Client: My target is 1-(5-phosphoribosyl)-5-[(5-phosphoribosylamino)methylideneamino] imidazole-4-carboxamide isomerase, a bacterial enzyme of histidine biosynthesis.

Its sequence is: MLVIPAIDLKDGVCVRLEQGLMDRDTVFNDNPASQALEWQNQGAELLHIVDLDGAFAGTPRNKAAIEAIVKAISIPAQLGGGIRDLATIESYLSLGLSRVIIGTAAQRNPQLVKEACAKFPGRIVVGIDAKAGMVAVQGWAEVTGITAVDLARKFEDCGVAAIIYTDISRDGMLQGPNIEATRSLAEAVAIPVIASGGVSTLKDIENLMTIERSGVTGVITGKAIYTGAIRLHEAIALTGKDNQE

My starting minibinder, 63 residues long, is: GNLTPEEIKERATELLRQGLAGEITDDEFFAGIAALRDEAEGDEETVDFVFRIRAIFIHYKFY

Modelled complex:
């Protein structure tokens, strides 16, 4: 199972939003390339990047920082946040990112995902956020709830590289990932599933490892590695490089 | 009805602040966002902004 550390970019630096204050952030590291290299040196094999200014604005904002990260590391990086069209996808990929994540726009405009996969094969990831396997109400034209499985199956034939699944149920938030919903999605599609949300302890990662054979190939960790609740190298060691014996 | 796009964006941004600060519940955040999305209907740019605010909240709150 791949442990994927996250880097959040604002104003060209790595940040962590403290206590939910968007206008009051804490600079975690003023050198994004150094932070990316730190995660690589701890054994990371893929980085997850969020361009927070870009997510807010709807267009890329942290190009210099993203380029600096990609030049400094030898592992692939992926980026999410606010991607709405092919021009934005091409702009991010041209910075040297390996793949990009289409989130909410995947439900609102499934055709964008199909066109992106055709133009950028192997480079497109879909993010799905759901409540106990049901996609949170998204489009006005489709007021009926759809399952995360229903949405994921729309993309099974177009070459989506992975699905990032975030379950926003109250039960699964800060107390562990939703193992049953994540397993059900992974079993229903051939697309690799990356778990997101609810990871606060090494036990949470162990629980996700029980469904790796179902198609859950990775886990994204953000808050836990910044607070020190999880040490990244220990999480990576747990997932099978030092303990496979 | 009568909210301008700028007023909708300002309210969505304030909901984000309140939700991340714990001043409102997660359910209150999502209900408020849904109401602003409905108010923005017909203005794709404003609808898109409201969805981006929602995505930022999910990233930091649940991730």
């Amino acid at each position: 199972m791949l442990v994927i550390p996250a880097i959040d970019l604002k104003d060209g630096v790595c940040v962590r939003l403290e206590q939910g204050l968007m206008d009051r952030d804490t600079v975690f590291n003023d050198n994004p390339a150094s932070q990316a290299l730190e995660w690589q040196n701890q054994g990371a094999e893929l980085l997850h990047i969020v361009d927070l200014d870009g997510a807010f604005a709807g267009t890329p904002r942290n190009k210099a920082a993203i380029e600096a990260i990609v030049k400094a590391i030898s592992i692939p990086a992926q980026l999410g946040g606010g991607i709405r069209d092919l021009a934005t996808i091409e702009s991010y990929l041209s910075l040297g990112l390996s793949r990009v994540i289409i989130g909410t726009a995947a439900q609102r405009n499934p055709q964008l995902v199909k066109e992106a996969c055709a133009k950028f094969p192997g480079r497109i990831v879909v993010g799905i956020d759901a409540k106990a396997g049901m996609v949170a109400v998204q489009g006005w034209a489709e007021v009926t709830g759809i399952t995360a499985v229903d949405l994921a199956r729309k993309f099974e034939d177009c070459g989506v590289a992975a699905i990032i699944y975030t379950d926003i149920s109250r039960d699964g938030m800060l107390q562990g990932p939703n193992i049953e919903a994540t397993r059900s999605l992974a079993e229903a599609v051939a697309i690799p599933v990356i778990a997101s949300g609810g990871v606060s302890t090494l036990k949470d990662i162990e629980n996700l490892m029980t469904i790796e054979r179902s198609g859950v190939t990775g886990v994204i960790t953000g808050k836990a590695i910044y607070t020190g609740a999880i040490r990244l190298h220990e999480a990576i060691a747990l997932t099978g490089k030092d303990n496979q014996e | 009805g009568n909210l301008t796009p700028e007023e909708i964006k300002e309210r969505a941004t304030e909901l984000l602040r309140q939700g991340l600060a714990g001043e409102i519940t997660d359910d209150e955040f999502f209900a408020g966002i849904a109401a602003l999305r409905d108010e923005a209907e017909g203005d794709e740019e404003t609808v898109d902004f409201v969805f981006r605010i929602r995505a930022i909240f999910i990233h930091y709150k649940f991730y």

How does it sit?

Consultant: Mainly on its third helix. Binder Asp48 forms salt bridges with target Arg84 and Arg108, while binder Phe49, Ile53 and Ile56 gather around target Phe56. Further along, binder His59 and Tyr60 hydrogen-bond to target Asp8. All structures and outcomes here come from computed models and comparisons between them, not from measurement. Each round is judged against the baseline, the best design so far.

Client: Would you expect F62I to help this binder engage the target?

Consultant: No, it is predicted to hinder engagement severely. Binder Phe62 rests against target Ile168 and Met173 and makes a backbone hydrogen bond with target Gly198. With isoleucine, the binder has no reliable placement, suggesting that a smaller, branched side chain cannot replace the ring.

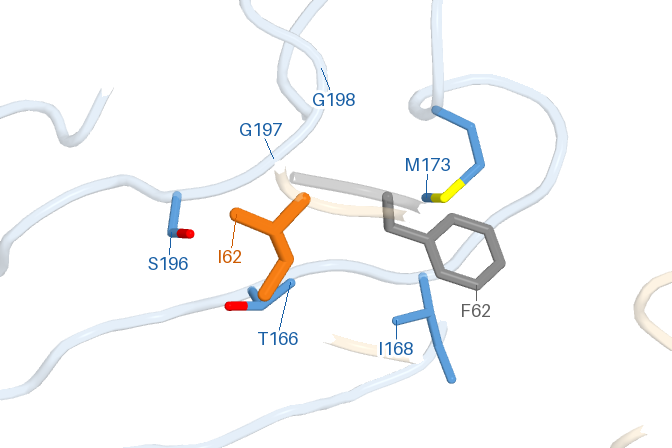
F62I overlaid on the baseline pose near target Ile168 and Met173, with the old side chain gray, the new one orange and target residues blue. In every panel, a dashed line is a polar contact in that particular model; the description keeps to bonds found in a majority of the models.

Client: Does I56M + F62R favor binding or disfavor it?

Consultant: The prediction strongly disfavors it. Binder Ile56 and Phe62 both cover nonpolar surface, at target Phe56 and Ile168 respectively. The variant's pose is uncertain; burying arginine's charge may be costly, though methionine could share the blame.

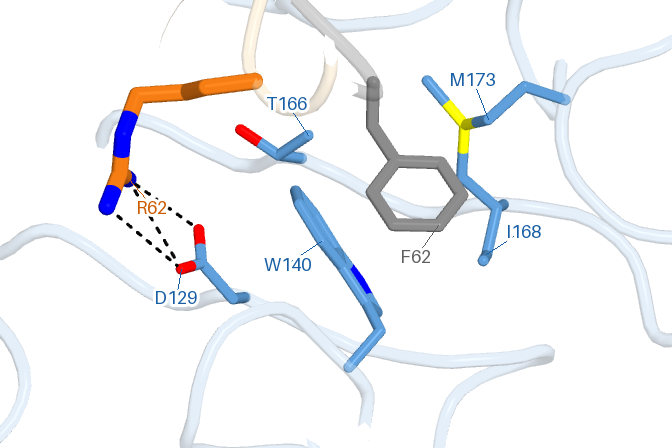
F62R near target Trp140, Ile168 and Met173.

Client: How should R52L + F62M rank against the baseline?

Consultant: Far below it in predicted binding. Binder Arg52 hydrogen-bonds to the backbone of target Ala55 and Phe56, which a leucine side chain cannot do, and methionine swaps binder Phe62's rigid ring for a flexible chain. Either might explain why no clear pose emerges.

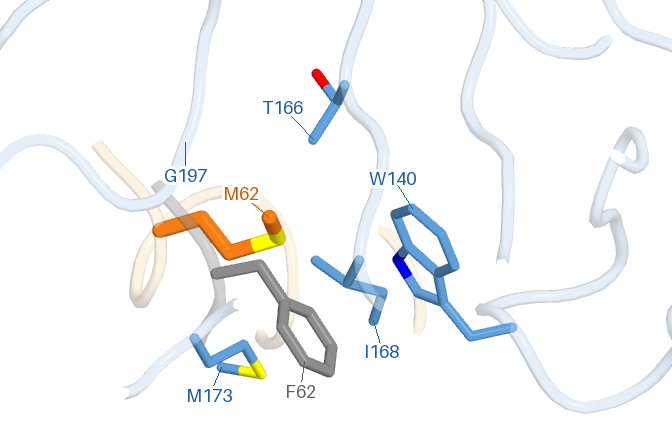
F62M beside target Ile168 and Met173.

Client: Were the binder to carry L16E + I56V, how would it fare?

Consultant: Worse than the baseline, as modelled. Glutamate puts a charge where binder Leu16 meets target Met22, and valine shortens the reach toward target Ala55 and Phe56. Lost hydrophobic contact is plausible, but the new arrangement is unresolved.

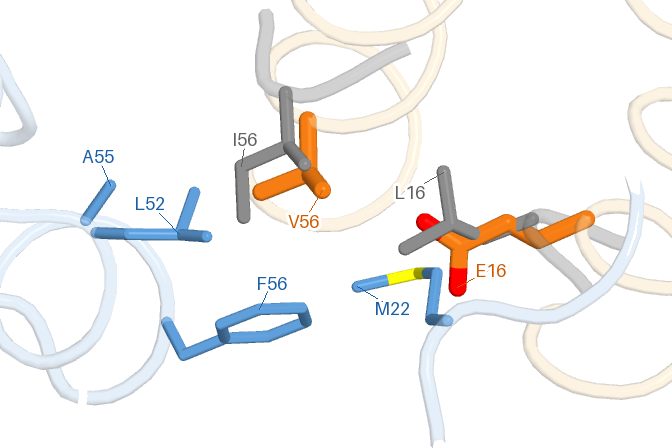
L16E + I56V with target Met22, Ala55 and Phe56.

Client: Should F51N + R52M help engagement?

Consultant: No, a large loss is predicted, with no dependable pose. Binder Phe51 lies against target Thr104 and Arg108, and asparagine offers much less surface. Methionine keeps much of binder Arg52's length but lacks its hydrogen-bond donors.

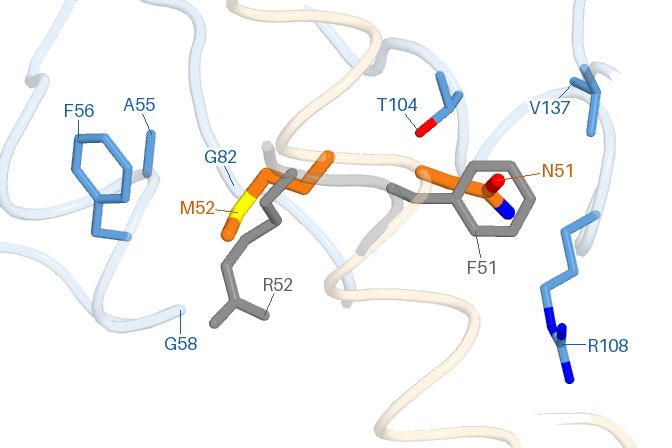
F51N + R52M among target Ala55, Phe56, Thr104 and Arg108.

Client: Is R52F + I58K favorable for binding?

Consultant: It is computed to be highly unfavorable. Phenylalanine cannot supply binder Arg52's hydrogen bonds, and lysine brings charge to where binder Ile58 fits against target Asp129, Thr166 and Ile168. The placement is too doubtful to say whether lysine reaches that aspartate.

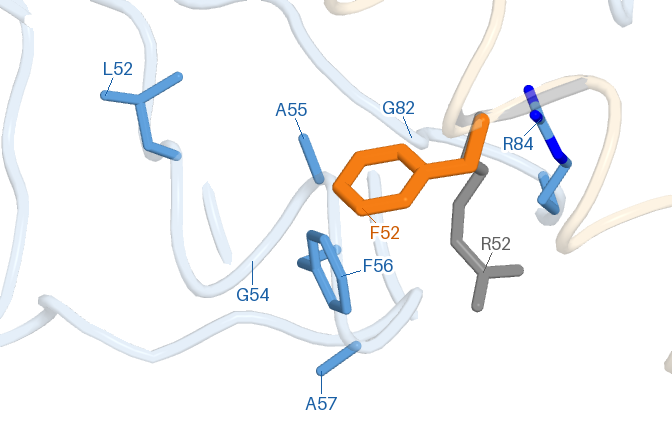
R52F overlaid on the baseline pose near target Ala55, Phe56 and Arg84.

Client: Where should I56L rank?

Consultant: Above the baseline in predicted binding, so it is carried forward. Leucine touches target Ala55 and Phe56 just as isoleucine does. Meanwhile, binder Arg54 loses its salt bridge to target Asp129 and gains contact with target Val137. Leucine's different branching may fit better, but the contacts do not clearly explain the gain.

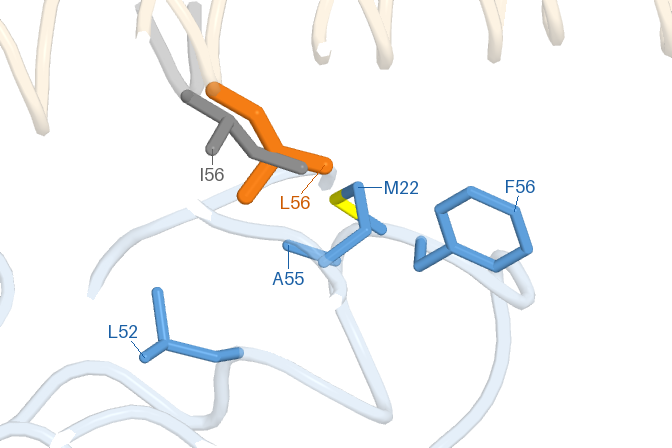
I56L beside target Leu52, Ala55 and Phe56.

Client: How would the binder fare with F51L + L56R?

Consultant: Much worse than the new baseline, by prediction, and without a settled pose. Leucine removes the ring lying against target Arg108, while arginine brings charge to the nonpolar patch at target Ala55 and Phe56. Both could hurt.

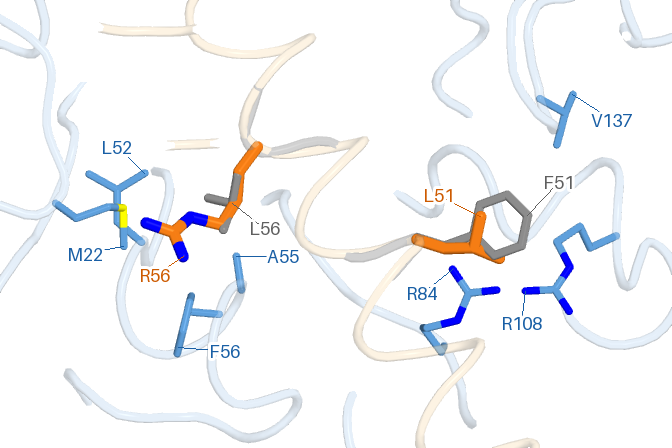
F51L + L56R overlaid on the baseline pose near target Ala55, Phe56 and Arg108.

Client: Would you expect R52F + H59W to help?

Consultant: No, I expect it to hinder binding greatly. Besides Arg52, the binder gives up His59, which hydrogen-bonds to target Asp8 and touches target Leu17 and Val50. Tryptophan may be too bulky there, though no trustworthy structure confirms it.

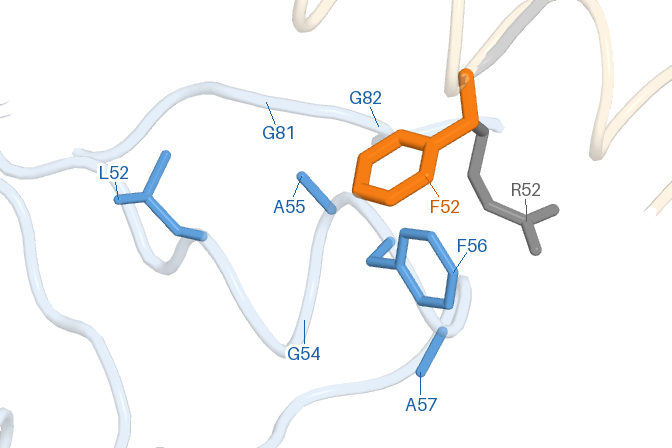
R52F overlaid on the baseline pose near target Ala55, Phe56 and Gly82.

Client: Does A31Y + R52Q favor binding?

Consultant: It disfavors it heavily in the model, leaving the pose undefined. Binder Ala31 has no consistent target contact to lose. Glutamine can donate hydrogen bonds but may be too short to replace binder Arg52; the added tyrosine could also interfere.

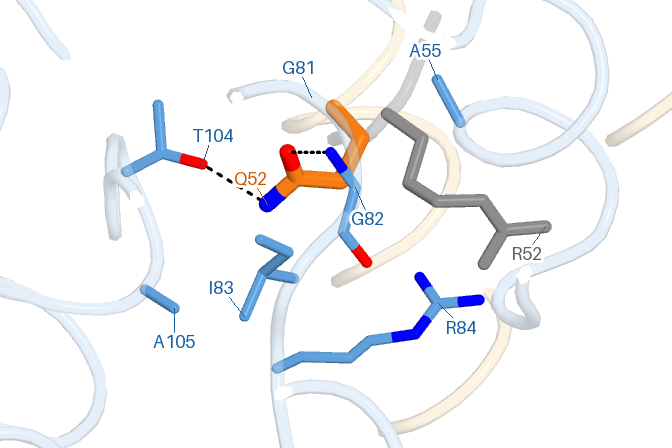
R52Q near target Ala55, Gly82 and Arg84.

Client: How should H59R + Y60F rank against the baseline?

Consultant: Far below it in predicted binding. In the baseline, binder His59 hydrogen-bonds to target Asp8, while binder Tyr60 touches target Leu17 and hydrogen-bonds to target Asp25. Arginine could in principle pair with the aspartate but may be too long for histidine's place, and phenylalanine lacks tyrosine's hydroxyl. The variant cannot be placed reliably, and neither mutation can be singled out.

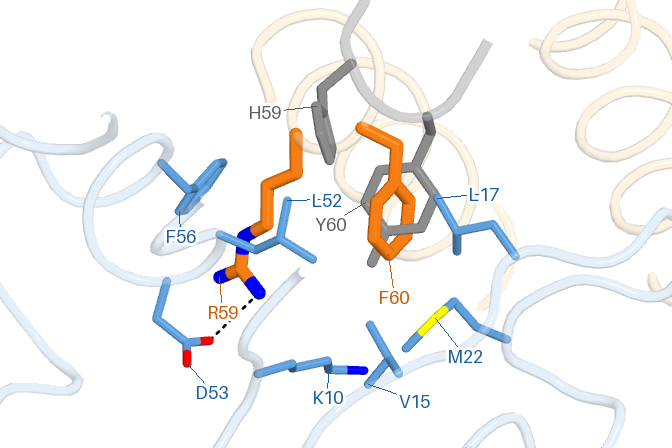
H59R + Y60F near target Leu17, Met22 and Leu52.

Client: How would the binder fare with A34T + R52T?

Consultant: Worse than the baseline in computed binding. Binder Ala34 only grazes target Gln138, so I suspect the short threonine at binder position 52, which probably cannot reach the target backbone as arginine does. The two mutations come together, though, and the variant's own contacts are uncertain.

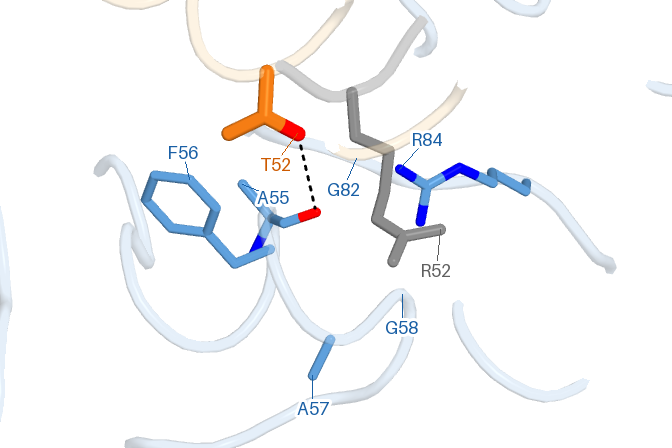
R52T near target Ala55, Phe56 and Arg84.

Client: Would you expect D38K + R54N to help engagement?

Consultant: Yes, it is predicted to help, and both mutations join the baseline. Binder position 38 makes no lasting target contact as either aspartate or lysine. Binder Arg54 hydrogen-bonds to the backbone of target Ala136 and leans on target Val137, whereas asparagine only brushes them. The contacts do not account for the improvement, and either mutation could be responsible.

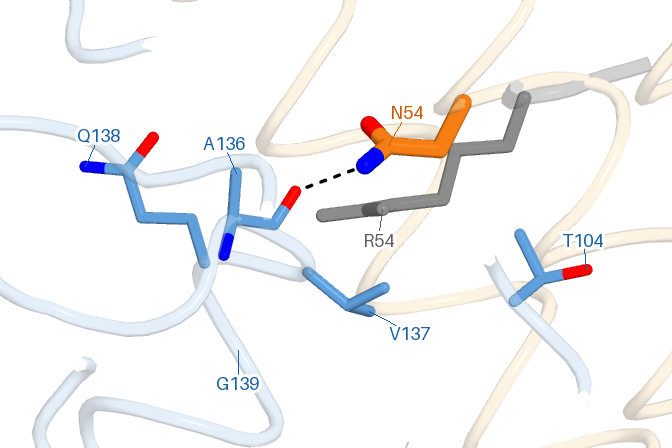
R54N beside target Ala136 and Val137.

Client: Does R52L on its own favor binding or disfavor it?

Consultant: It is predicted to disfavor binding strongly. Leucine still touches target Ala55 and Phe56, but arginine's hydrogen bonds to their backbone are gone. Further along the helix, binder His59 loses contact with target Val50, and binder Tyr60 no longer rests against target Asp25. This round isolates binder position 52, and it suggests that those hydrogen bonds help seat the helix, outweighing any repulsion from nearby target Arg84.

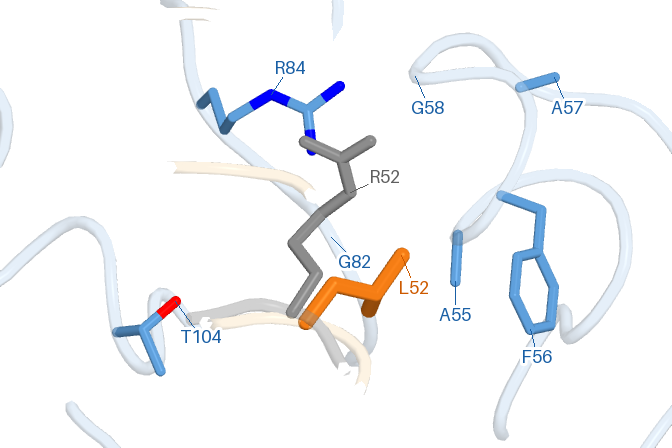
R52L beside target Ala55, Phe56 and Arg84.

Client: Where should V47K + F51I rank?

Consultant: Below the baseline in modelled binding. Binder Val47 lies against target Arg108, and lysine puts a second positive charge close to that arginine. Isoleucine keeps binder Phe51's partners, target Thr104, Arg108 and Val137, but has a smaller surface and no flat ring. Repulsion, a looser fit or both may be the cause.

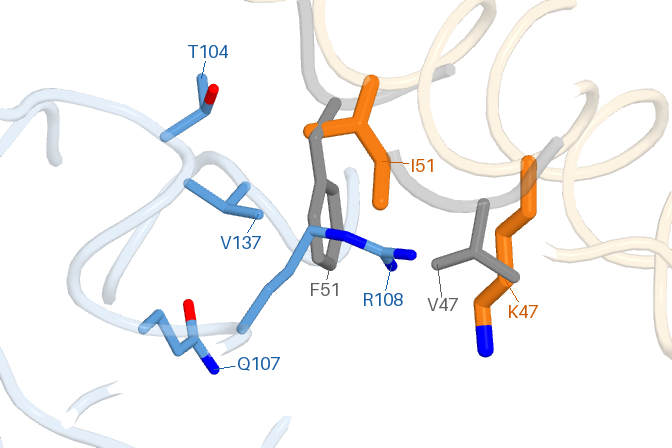
V47K + F51I near target Thr104, Arg108 and Val137.

Client: Were the binder to carry A55L + F62Y, how would it fare?

Consultant: Much worse than the baseline, by prediction. Binder Ala55 just reaches target Thr104 and Asp129, and there may be no room for leucine. Tyrosine keeps the ring that binder Phe62 sets against target Ile168 but adds a hydroxyl to a largely nonpolar spot. With no credible pose for the variant, crowding at either position remains a guess.

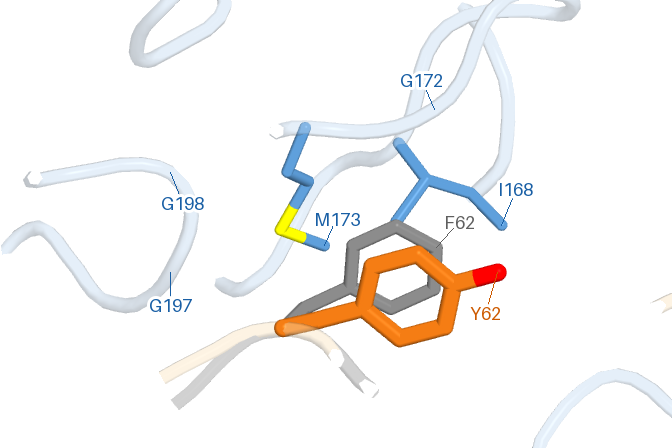
F62Y near target Ile168, Met173 and Gly198.

Client: Would you expect D48A + Y60E to help?

Consultant: No, a steep drop in binding is predicted, and the placement becomes unclear. Alanine cannot make binder Asp48's salt bridge with target Arg84. Binder Tyr60 sits among target Leu17, Met22 and Leu52 and hydrogen-bonds to target Asp25, so glutamate would bring a negative charge to a greasy patch beside an aspartate. Both changes could contribute.

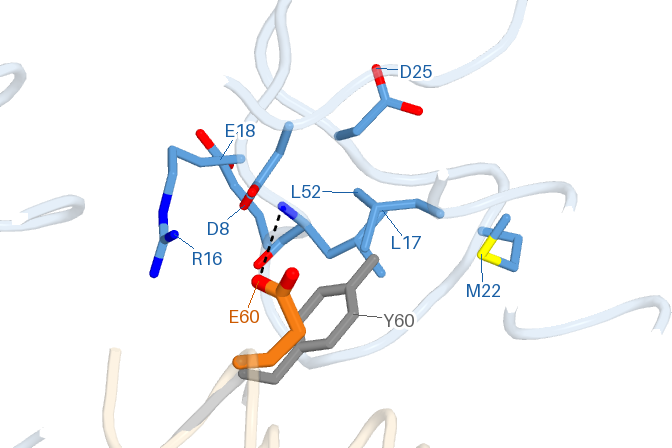
Y60E near target Leu17, Met22, Asp25 and Leu52.

Client: Does Y60L + Y63V favor binding or disfavor it?

Consultant: It is predicted to favor binding, so both mutations are carried forward. Binder Leu60 gives up tyrosine's hydrogen bond to target Asp25, keeps the contacts with target Leu17, Met22 and Leu52, and hydrogen-bonds through its backbone to target Arg16. Binder Val63 trades tyrosine's contact with target Ile220 for backbone-to-backbone hydrogen bonds with target Gly222 and Lys223. Binder Leu56 also reaches target Leu52, and binder His59 settles against target Asp8. The smaller side chains may let the end of the binder sit more snugly, though the credit belongs to the pair.

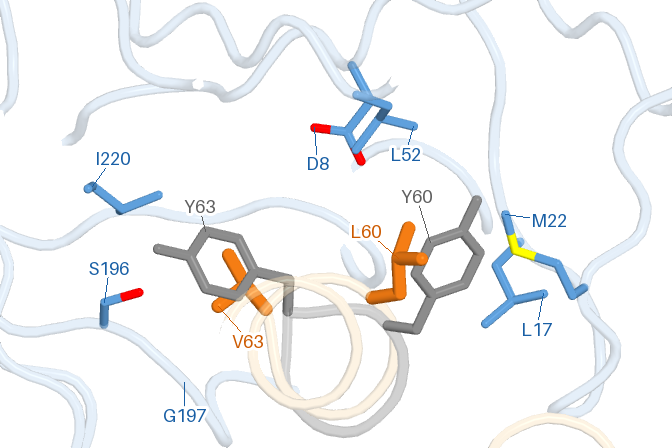
Y60L + Y63V near target Leu17, Met22, Leu52 and Ile220.

Client: Which design is best overall?

Consultant: The one carrying D38K + R54N + I56L + Y60L + Y63V. It ranks far above the start in predicted binding, and its interface is modelled with confidence.

Its sequence is: GNLTPEEIKERATELLRQGLAGEITDDEFFAGIAALRKEAEGDEETVDFVFRINALFIHLKFV

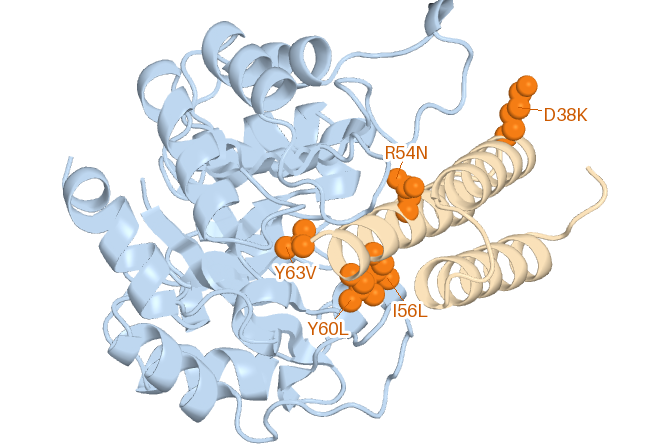
The whole final complex, with the target pale blue, the binder pale orange and the side chains that differ from the start as orange spheres.

Client: So what does this target want from a binder?

Consultant: The predictions favor a helix that mixes well-placed polar groups with close-fitting nonpolar ones. The clearest needs, each shown by a single mutation, are arginine at binder position 52, bonding to the backbone of target Ala55 and Phe56, and phenylalanine at binder position 62, against target Ile168. Every variant that replaces either ranks lower. At binder position 56, leucine is favored over isoleucine for the patch around target Phe56.

The evidence from paired mutations is less direct. On the binder, it favors keeping Asp48 opposite target Arg84 and Arg108, Phe51 against target Arg108, Ile58 beside target Thr166, and His59 bonded to target Asp8. It also favors leucine and valine together at binder positions 60 and 63, where the backbone makes the hydrogen bonds. Binder position 54 does not seem to need a long, charged side chain.

The predictions argue against adding charge at the binder's nonpolar contacts, positions 16, 56, 58, 60 and 62, against a positive side chain facing target Arg108, and against extra bulk at binder positions 55 and 59, though each of these appears only alongside another mutation.